# A minibinder for a Helicobacter DUF3168 protein

An aspartate sits among the leucines of one target helix, placing a negative charge in an otherwise greasy stretch of surface. A short loop and a set of strands lie nearby and complete the site. The target is a DUF3168 domain-containing protein from an unclassified Helicobacter, and the sequence used here may be just one domain of it.

Target sequence: MRISKLIQKFESIFKTLTPLSSPSLTQKGKYYVLEGVSKGQNQTFEADFKVLIAFNSLNKDMAAGLENLDLILQEIQNAQAPDSQTRIIFESLKLSSIHEGLFVYAIDLKMRIAQ

The starting design, a 68-residue minibinder: MTIDEQTYALHVKVLAAMILQDKKLERETIKAIRELAKKHPDSDSIKSQALNIDHLRKLAKSVRKLLQ

A model of the two together, with the target as the first chain:
Amino acid sequence: MRISKLIQKFESIFKTLTPLSSPSLTQKGKYYVLEGVSKGQNQTFEADFKVLIAFNSLNKDMAAGLENLDLILQEIQNAQAPDSQTRIIFESLKLSSIHEGLFVYAIDLKMRIAQ
Amino acid sequence: MTIDEQTYALHVKVLAAMILQDKKLERETIKAIRELAKKHPDSDSIKSQALNIDHLRKLAKSVRKLLQ
């Protein structure tokens, strides 16, 4: 399976996320990172995705950021088995950092693909 | 510890308490968040956390659903 098709599948499920193009996160937004791909049992592939939700510490931005985070969690809940060969597995939600008034949450997901 | 480091530690603690439904720890940590916010009126980070406790509870509920 090509990595581009793996990414296309992830993006088809999570349409509001933008790939992170920089190693440092300096702007509010909703991002994803493909951290790795590995071979699982029975010729499955596992992709490790990290979803990053960043927002400013100002009250209006925090309220909106937490609401966006909750909407992403609802999308994960609803997309756990998006087709017969694909599974989305929620691993964790963590506050990853607070830096210069930017709150960054990280969601760790696995995407398992049969075949 | 900086105010952001303290805010980070309290945020992790209160969210964990909410997810695990440890009501005593939740109440104690919310109190600490509010007290820290009073001590630092110029910190947007701690003030915003204190003002968004209900949003954090909603988030914790969503996490609990995913962990079931």

All structures and outcomes here are computed, with a model's score for the interface standing in for any measurement of binding.

That aspartate is the target's Asp70, surrounded by Leu66, Leu69 and Leu73. The binder lays helix 3 along this surface, from the target's Ser57–Leu58 loop to its Phe90, while helix 1 meets the target's strands at Leu95, Ile98 and Tyr105. Each step makes one or two substitutions in the binder and is compared with the running best.

## The serines of helix 3

Step 1 combines L15I and S48L, and predicted binding is sharply reduced. The model can no longer place the binder with confidence. In the starting design, binder Leu15 only grazes the target's Tyr105, whereas Ser48 hydrogen-bonds to the backbone of target Ser57 and Asn59 and rests against Met62. Leucine is larger and has no hydroxyl, so position 48 is the likelier culprit, though the pair cannot be separated.

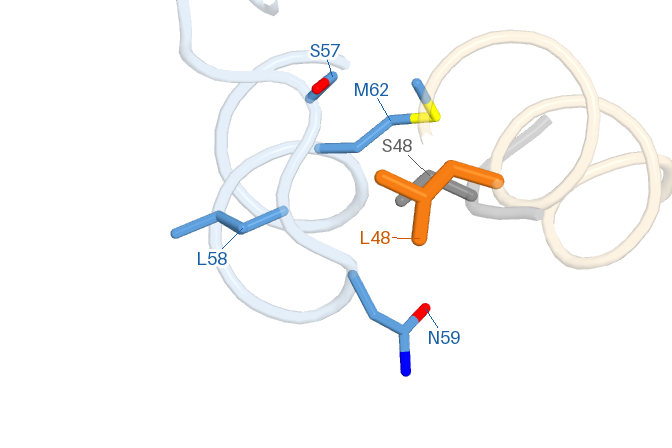
S48L beside target Ser57, Leu58, Asn59 and Met62, with the old side chain gray, the new one orange and the target's residues blue. Throughout, dashed lines are the polar contacts of just the one model drawn; the text counts only contacts that most of the models share.

In step 2, D4E with S62N is inferior by the score. Binder Asp4 packs against the target's Ile98, while the longer glutamate only brushes Ile98, Glu100 and Gly101. Binder Asn62 keeps the serine's hydrogen bond to target Asp70 and its contact with Leu73. The looser fit at position 4 may matter, but either substitution could be responsible, and the starting design remains the running best.

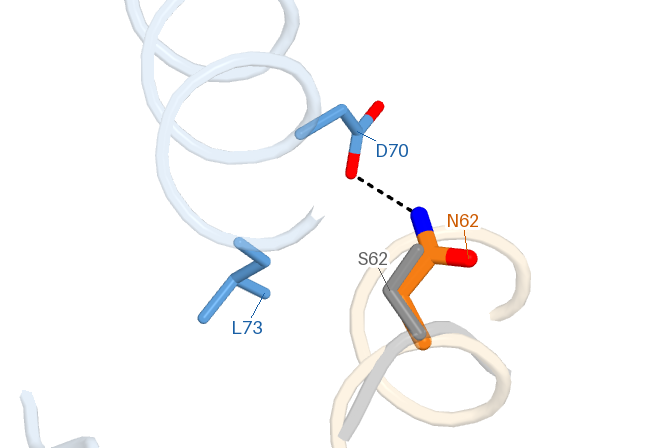
S62N next to the target's Asp70 and Leu73.

## The leucine patch

Step 3 brings Y8K and L59I, and the modelled interface improves greatly. Binder Lys8 retains the tyrosine's packing on target Leu95 and Ile98, gives up Ser97, and moves its hydrogen bond from the backbone of Leu95 to that of Ser96. At binder position 59, leucine reaches target Leu69, Leu93 and Tyr105, whereas isoleucine lies against Leu69, Asp70 and Leu73. Branching close to the backbone may suit that helical surface, although the credit belongs to the pair. Both substitutions are carried forward.

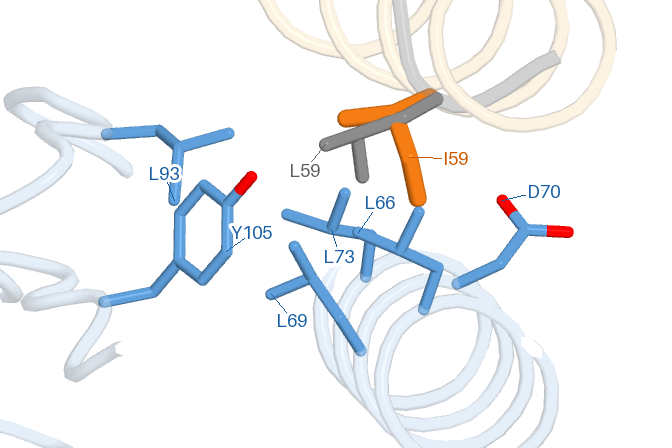
L59I among target Leu66, Leu69, Asp70, Leu73, Leu93 and Tyr105.

L15A and I59E, in step 4, are predicted to impair binding severely. No reliable placement of the binder emerges. Its Leu15 had only marginal contact with target Leu93, but Ile59 was central. A glutamate there would put a charge among the target's leucines and beside the like charge of Asp70, a plausible cause, though trimming Leu15 may also disturb the binder's own packing.

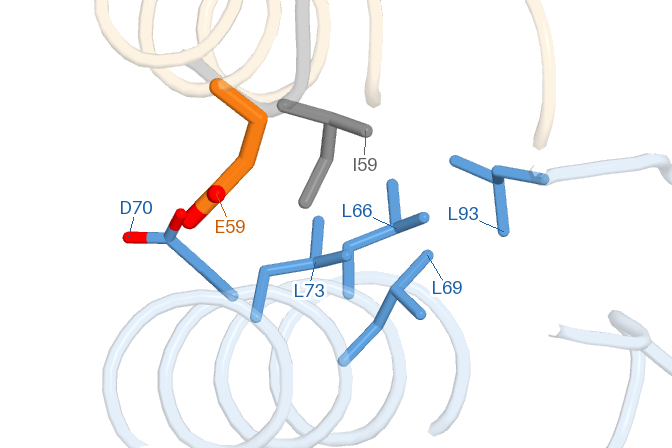
I59E laid onto the earlier design's pose, near target Leu69, Asp70 and Leu73.

## Around the target's Met62

With T7I and N52I in step 5, the modelled interface deteriorates. Binder Ile52 keeps contact with target Met62 but loses Leu66 and the asparagine's hydrogen bond to Asn59. Binder position 7 trades target Ile98 for Phe103, and its neighbours shift too: Asp4 leaves Ile98, and His11 loses Leu95 and its hydrogen bond to Tyr105. New contacts elsewhere, including a hydrogen bond from binder Asp4 to target Ser57, apparently do not compensate.

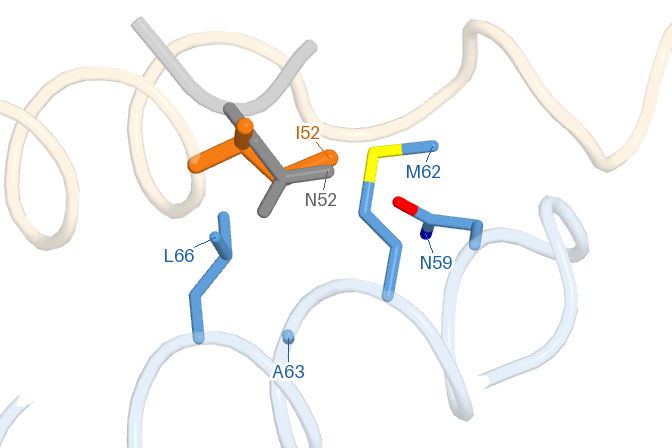
N52I with the target's Asn59, Met62, Ala63 and Leu66.

Step 6 makes Q49M alone, and predicted binding is improved. Binder Gln49 scarcely reaches target Met62 and Phe103, while methionine settles against Met62, which binder Asn52 now vacates. A flexible nonpolar side chain probably suits this hydrophobic neighbour better than an amide does. Met49 joins the running best.

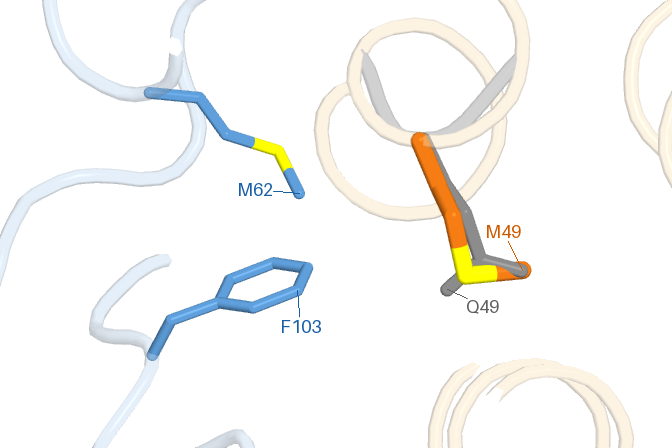
Q49M facing target Met62 and Phe103.

## The hydrophobic face and its edges

Step 7 tries I59M, which is inferior by the score. The methionine keeps target Leu69 but exchanges Asp70 and Leu73 for Leu93 and Tyr105, reproducing the contacts of the original leucine. Binder His55 gains a hydrogen bond to target Glu67, without offsetting the loss. Because this substitution is isolated, it suggests that shape matters at position 59 as well as hydrophobicity.

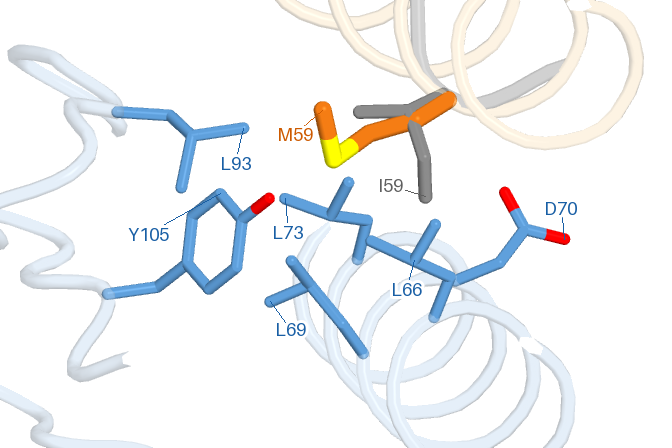
I59M between target Leu69, Asp70 and Leu73 and the strand residues Leu93 and Tyr105.

Step 8 pairs L56P with L66V, and the modelled interface deteriorates badly. The model finds no dependable pose. Beforehand, binder Leu56 covers the target's Leu66, and the binder's own Leu66 spans target Leu73, Ile76, Gln77 and Phe90. Proline lacks the backbone NH that a helix needs, and valine has less reach than leucine, so either could do the damage.

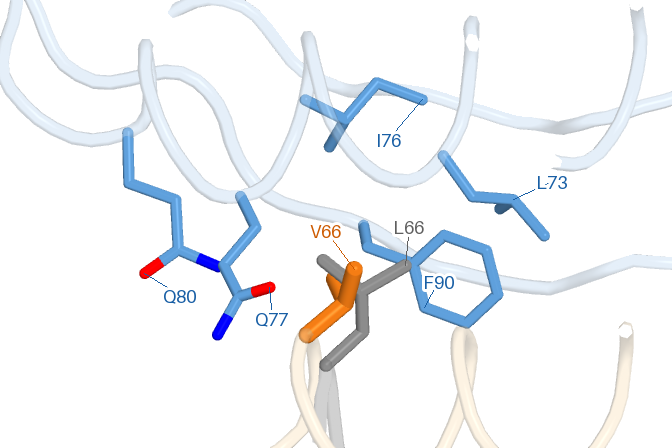
The binder's L66V near target Leu73, Ile76, Gln77, Gln80 and Phe90.

For D4Y in step 9, predicted binding is greatly reduced. Binder Tyr4 packs against target Ile98 just as the aspartate does, so the contacts do not explain the drop. Together with step 2, it hints that position 4 prefers a short side chain.

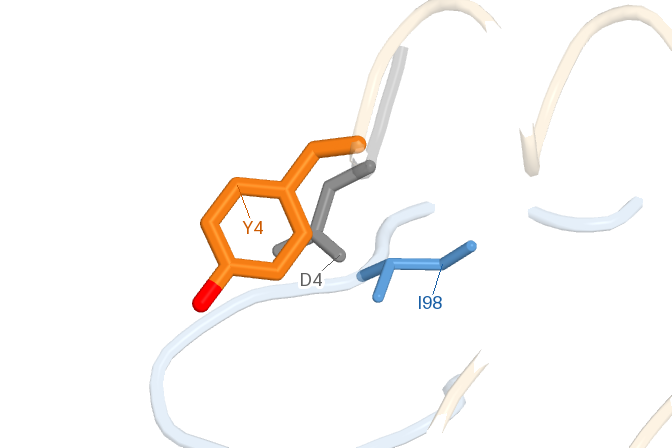
D4Y beside the target's Ile98.

Step 10 combines I59M with L67V and is predicted to impair binding. Binder Met59 again turns from target Asp70 and Leu73 toward Leu93 and Tyr105. Binder Val67 keeps the leucine's contact with target Phe90, and Ser45 gains a hydrogen bond to target Ser57. Since I59M is unfavorable by itself, little can be concluded about the valine.

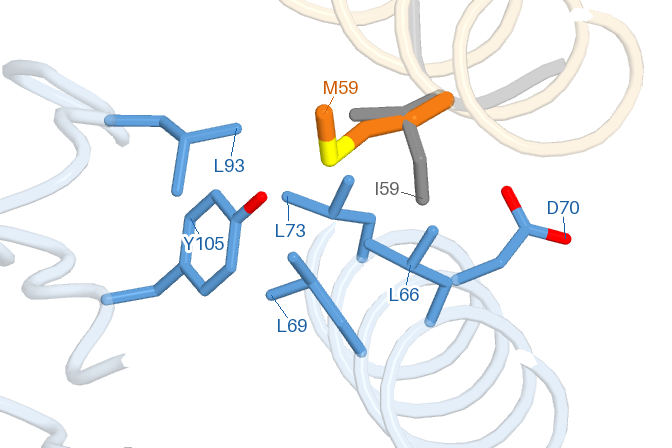
I59M with target Leu69, Asp70, Leu73, Leu93 and Tyr105.

I59V and V63M make up step 11, and the result is inferior by the score. Valine at binder position 59 is branched like isoleucine but one carbon smaller, and it holds only target Leu69, losing Asp70 and Leu73. Binder Met63 meets target Phe90 and Leu93 as its predecessor does. The shrunken contact at position 59 is the more visible explanation, though it is not isolated.

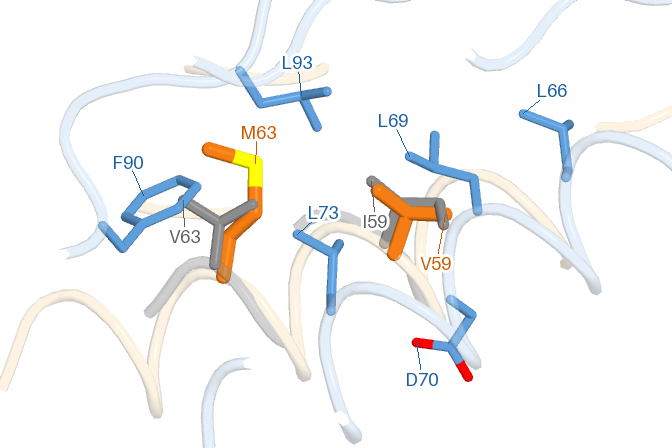
I59V and V63M against target Leu69, Asp70, Leu73, Phe90 and Leu93.

## The loop and the neighbouring helix

After D44E in step 12, predicted binding is essentially unchanged. Both acidic side chains rest on the target's Leu58, so this edge position seems to have room for an extra methylene. The running best keeps Asp44.

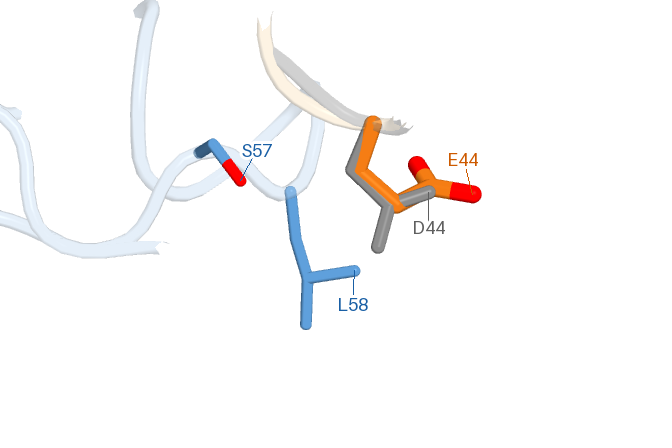
D44E by target Ser57 and Leu58.

Step 13, L20N with N52H, is about level by the score. Binder position 20 makes no lasting target contact in either form. Binder His52 gives up the hydrogen bond to target Asn59 and packs on Met62 and Leu66 as well as Ala63, while neighbouring contacts shuffle. Broader packing may offset the lost bond, which fits with Ile52 in step 5 losing the bond and gaining nothing. Neither substitution is kept.

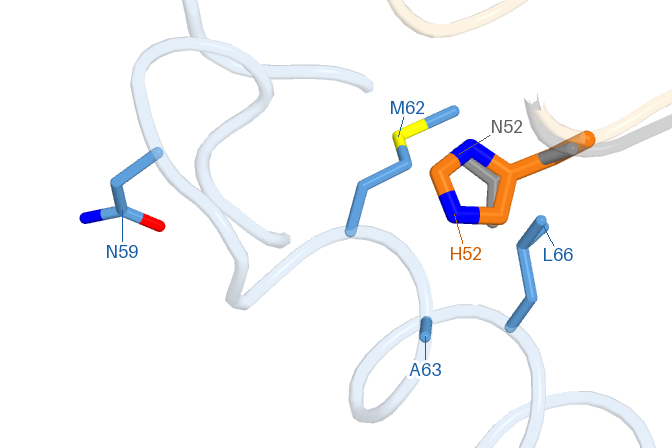
N52H alongside target Asn59, Met62, Ala63 and Leu66.

In step 14, H55S and I59L reduce predicted binding. Binder Ser55 still touches target Leu66 but no longer covers Ala63 as the histidine does. The restored leucine at binder position 59 meets target Leu69, Leu73 and Leu93 but misses Asp70. Both positions give up a contact, so the cost may be shared.

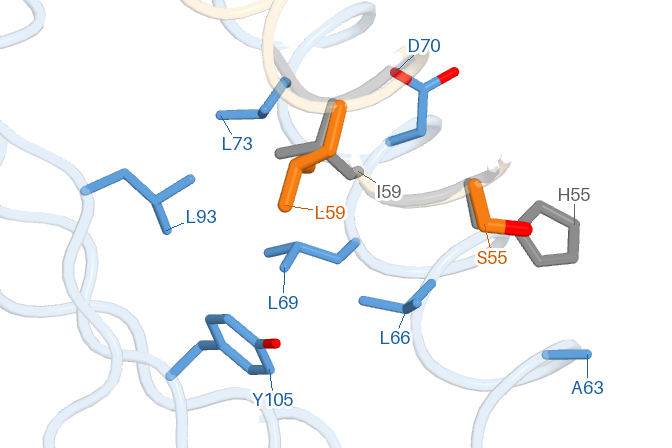
I59L and H55S with target Ala63, Leu66, Leu69, Asp70, Leu73 and Leu93.

The modelled interface deteriorates with S48T in step 15. Threonine keeps the hydrogen bond to the backbone of target Ser57 and the contact with Met62, and adds packing on Ser57 and Leu58, but it loses the bond to Asn59. Binder Leu51 and Asn52 also lose hold of that asparagine. One extra methyl group seems enough to crowd this spot, consistent with the outcome for the bulkier leucine in step 1.

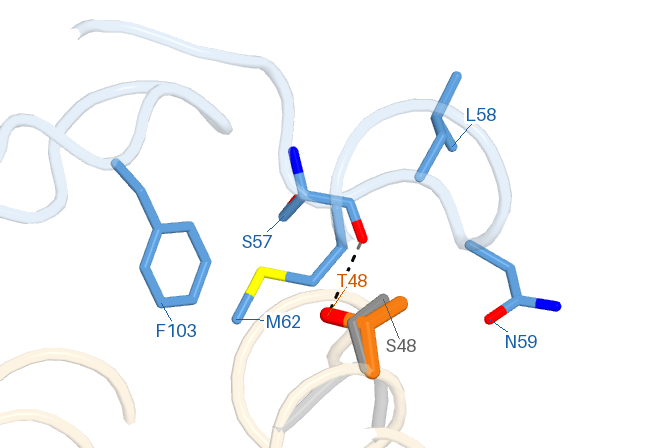
S48T against target Ser57, Leu58, Asn59 and Met62.

## The flanks of the site

Step 16 introduces T7V and S45I, which together are predicted to impair binding. Binder Val7 retains the threonine's contact with target Ile98, and Ile45 adds target Ser57 and Ile98 to the serine's contact with Phe103. These contacts offer no clear reason for the decline, and they show that touching more of the target need not improve the prediction.

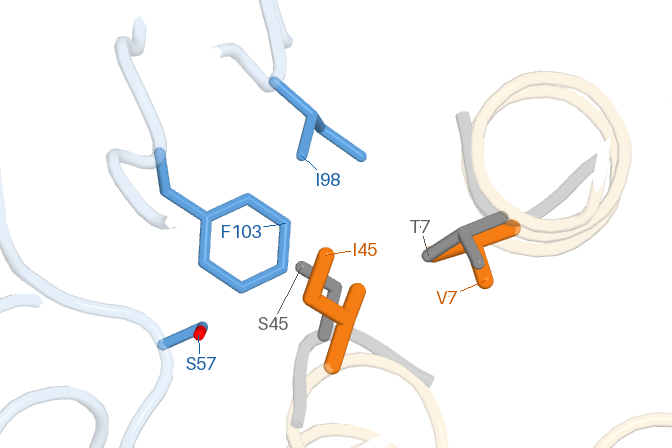
S45I and T7V near target Ser57, Ile98 and Phe103.

K65R in step 17 leaves predicted binding about the same. Lysine and arginine both merely skim the target's Gln77, so the swap preserves the charge at a position with little apparent role in the interface. Lys65 stays in the binder.

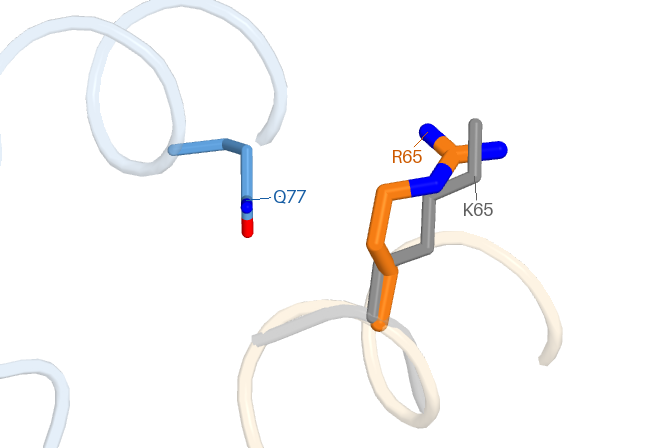
K65R beside the target's Gln77.

Step 18 combines H11D and V63T, and the design is superior by the score. Binder Asp11 keeps the histidine's packing on target Leu95 and Tyr105 and its hydrogen bond to Tyr105, and a carboxylate is a good acceptor for a tyrosine hydroxyl. Binder Thr63 keeps target Phe90 but releases Leu93. Elsewhere, binder Lys8 gains packing on target Ser96, Met49 reaches Phe103, and His55 hydrogen-bonds to Glu67. The gain may come from this wider settling and cannot be assigned to either substitution. Both are carried forward.

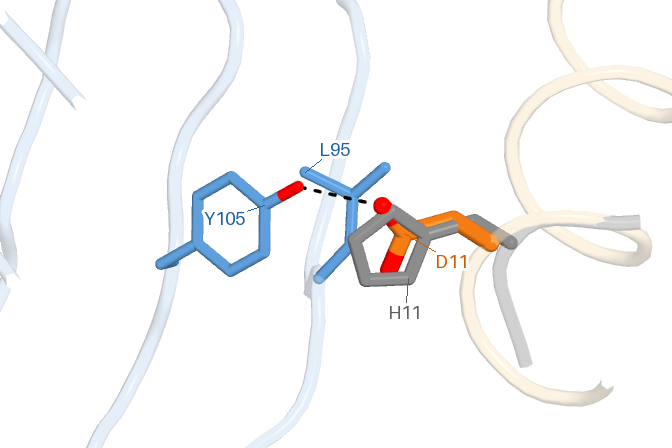
H11D next to target Leu95 and Tyr105.

## The whole interface

The best design overall is that of step 18, carrying Y8K, H11D, Q49M, L59I and V63T. It is far superior to the start by the score, and its predicted interface is confident.

Final sequence: MTIDEQTKALDVKVLAAMILQDKKLERETIKAIRELAKKHPDSDSIKSMALNIDHLRKIAKSTRKLLQ

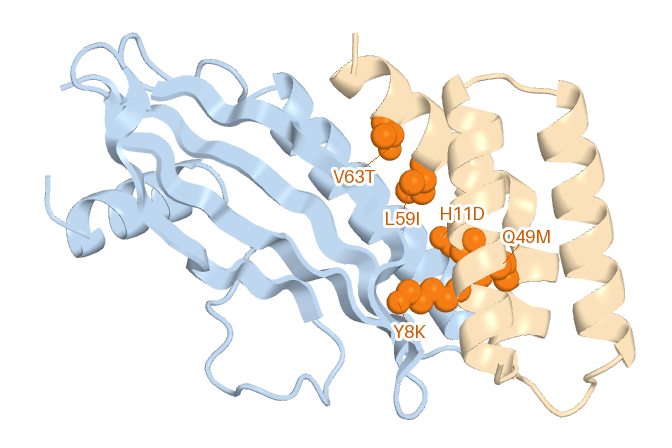
The final complex, with the target pale blue, the binder pale orange and the side chains that differ from the start shown as orange spheres.

The predictions favor an unbroken helix 3 with well-fitted nonpolar side chains. Isoleucine at binder position 59 lies against target Leu66, Leu69, Asp70 and Leu73, and every replacement tried scores lower, although only methionine is tested alone. Leucines at binder positions 56, 66 and 67 extend the packing from the target's Leu66 to its Phe90, and methionine at 49 covers target Met62 and Phe103.

Polar groups belong where the target offers partners. In the modelled complex, binder Ser48 bonds to the backbone at Ser57 and Asn59, Lys58 and Ser62 engage Asp70, and His55 reaches Glu67. On helix 1, Lys8 bonds to the target's Ser96 backbone and Asp11 to its Tyr105, though each arrived with a second substitution. Binder positions 44 and 65 tolerate conservative swaps.

The predictions argue most directly against enlarging Ser48, placing tyrosine at position 4, or putting methionine at 59. Paired substitutions and general chemistry also advise against a negative charge at 59 and a proline within helix 3.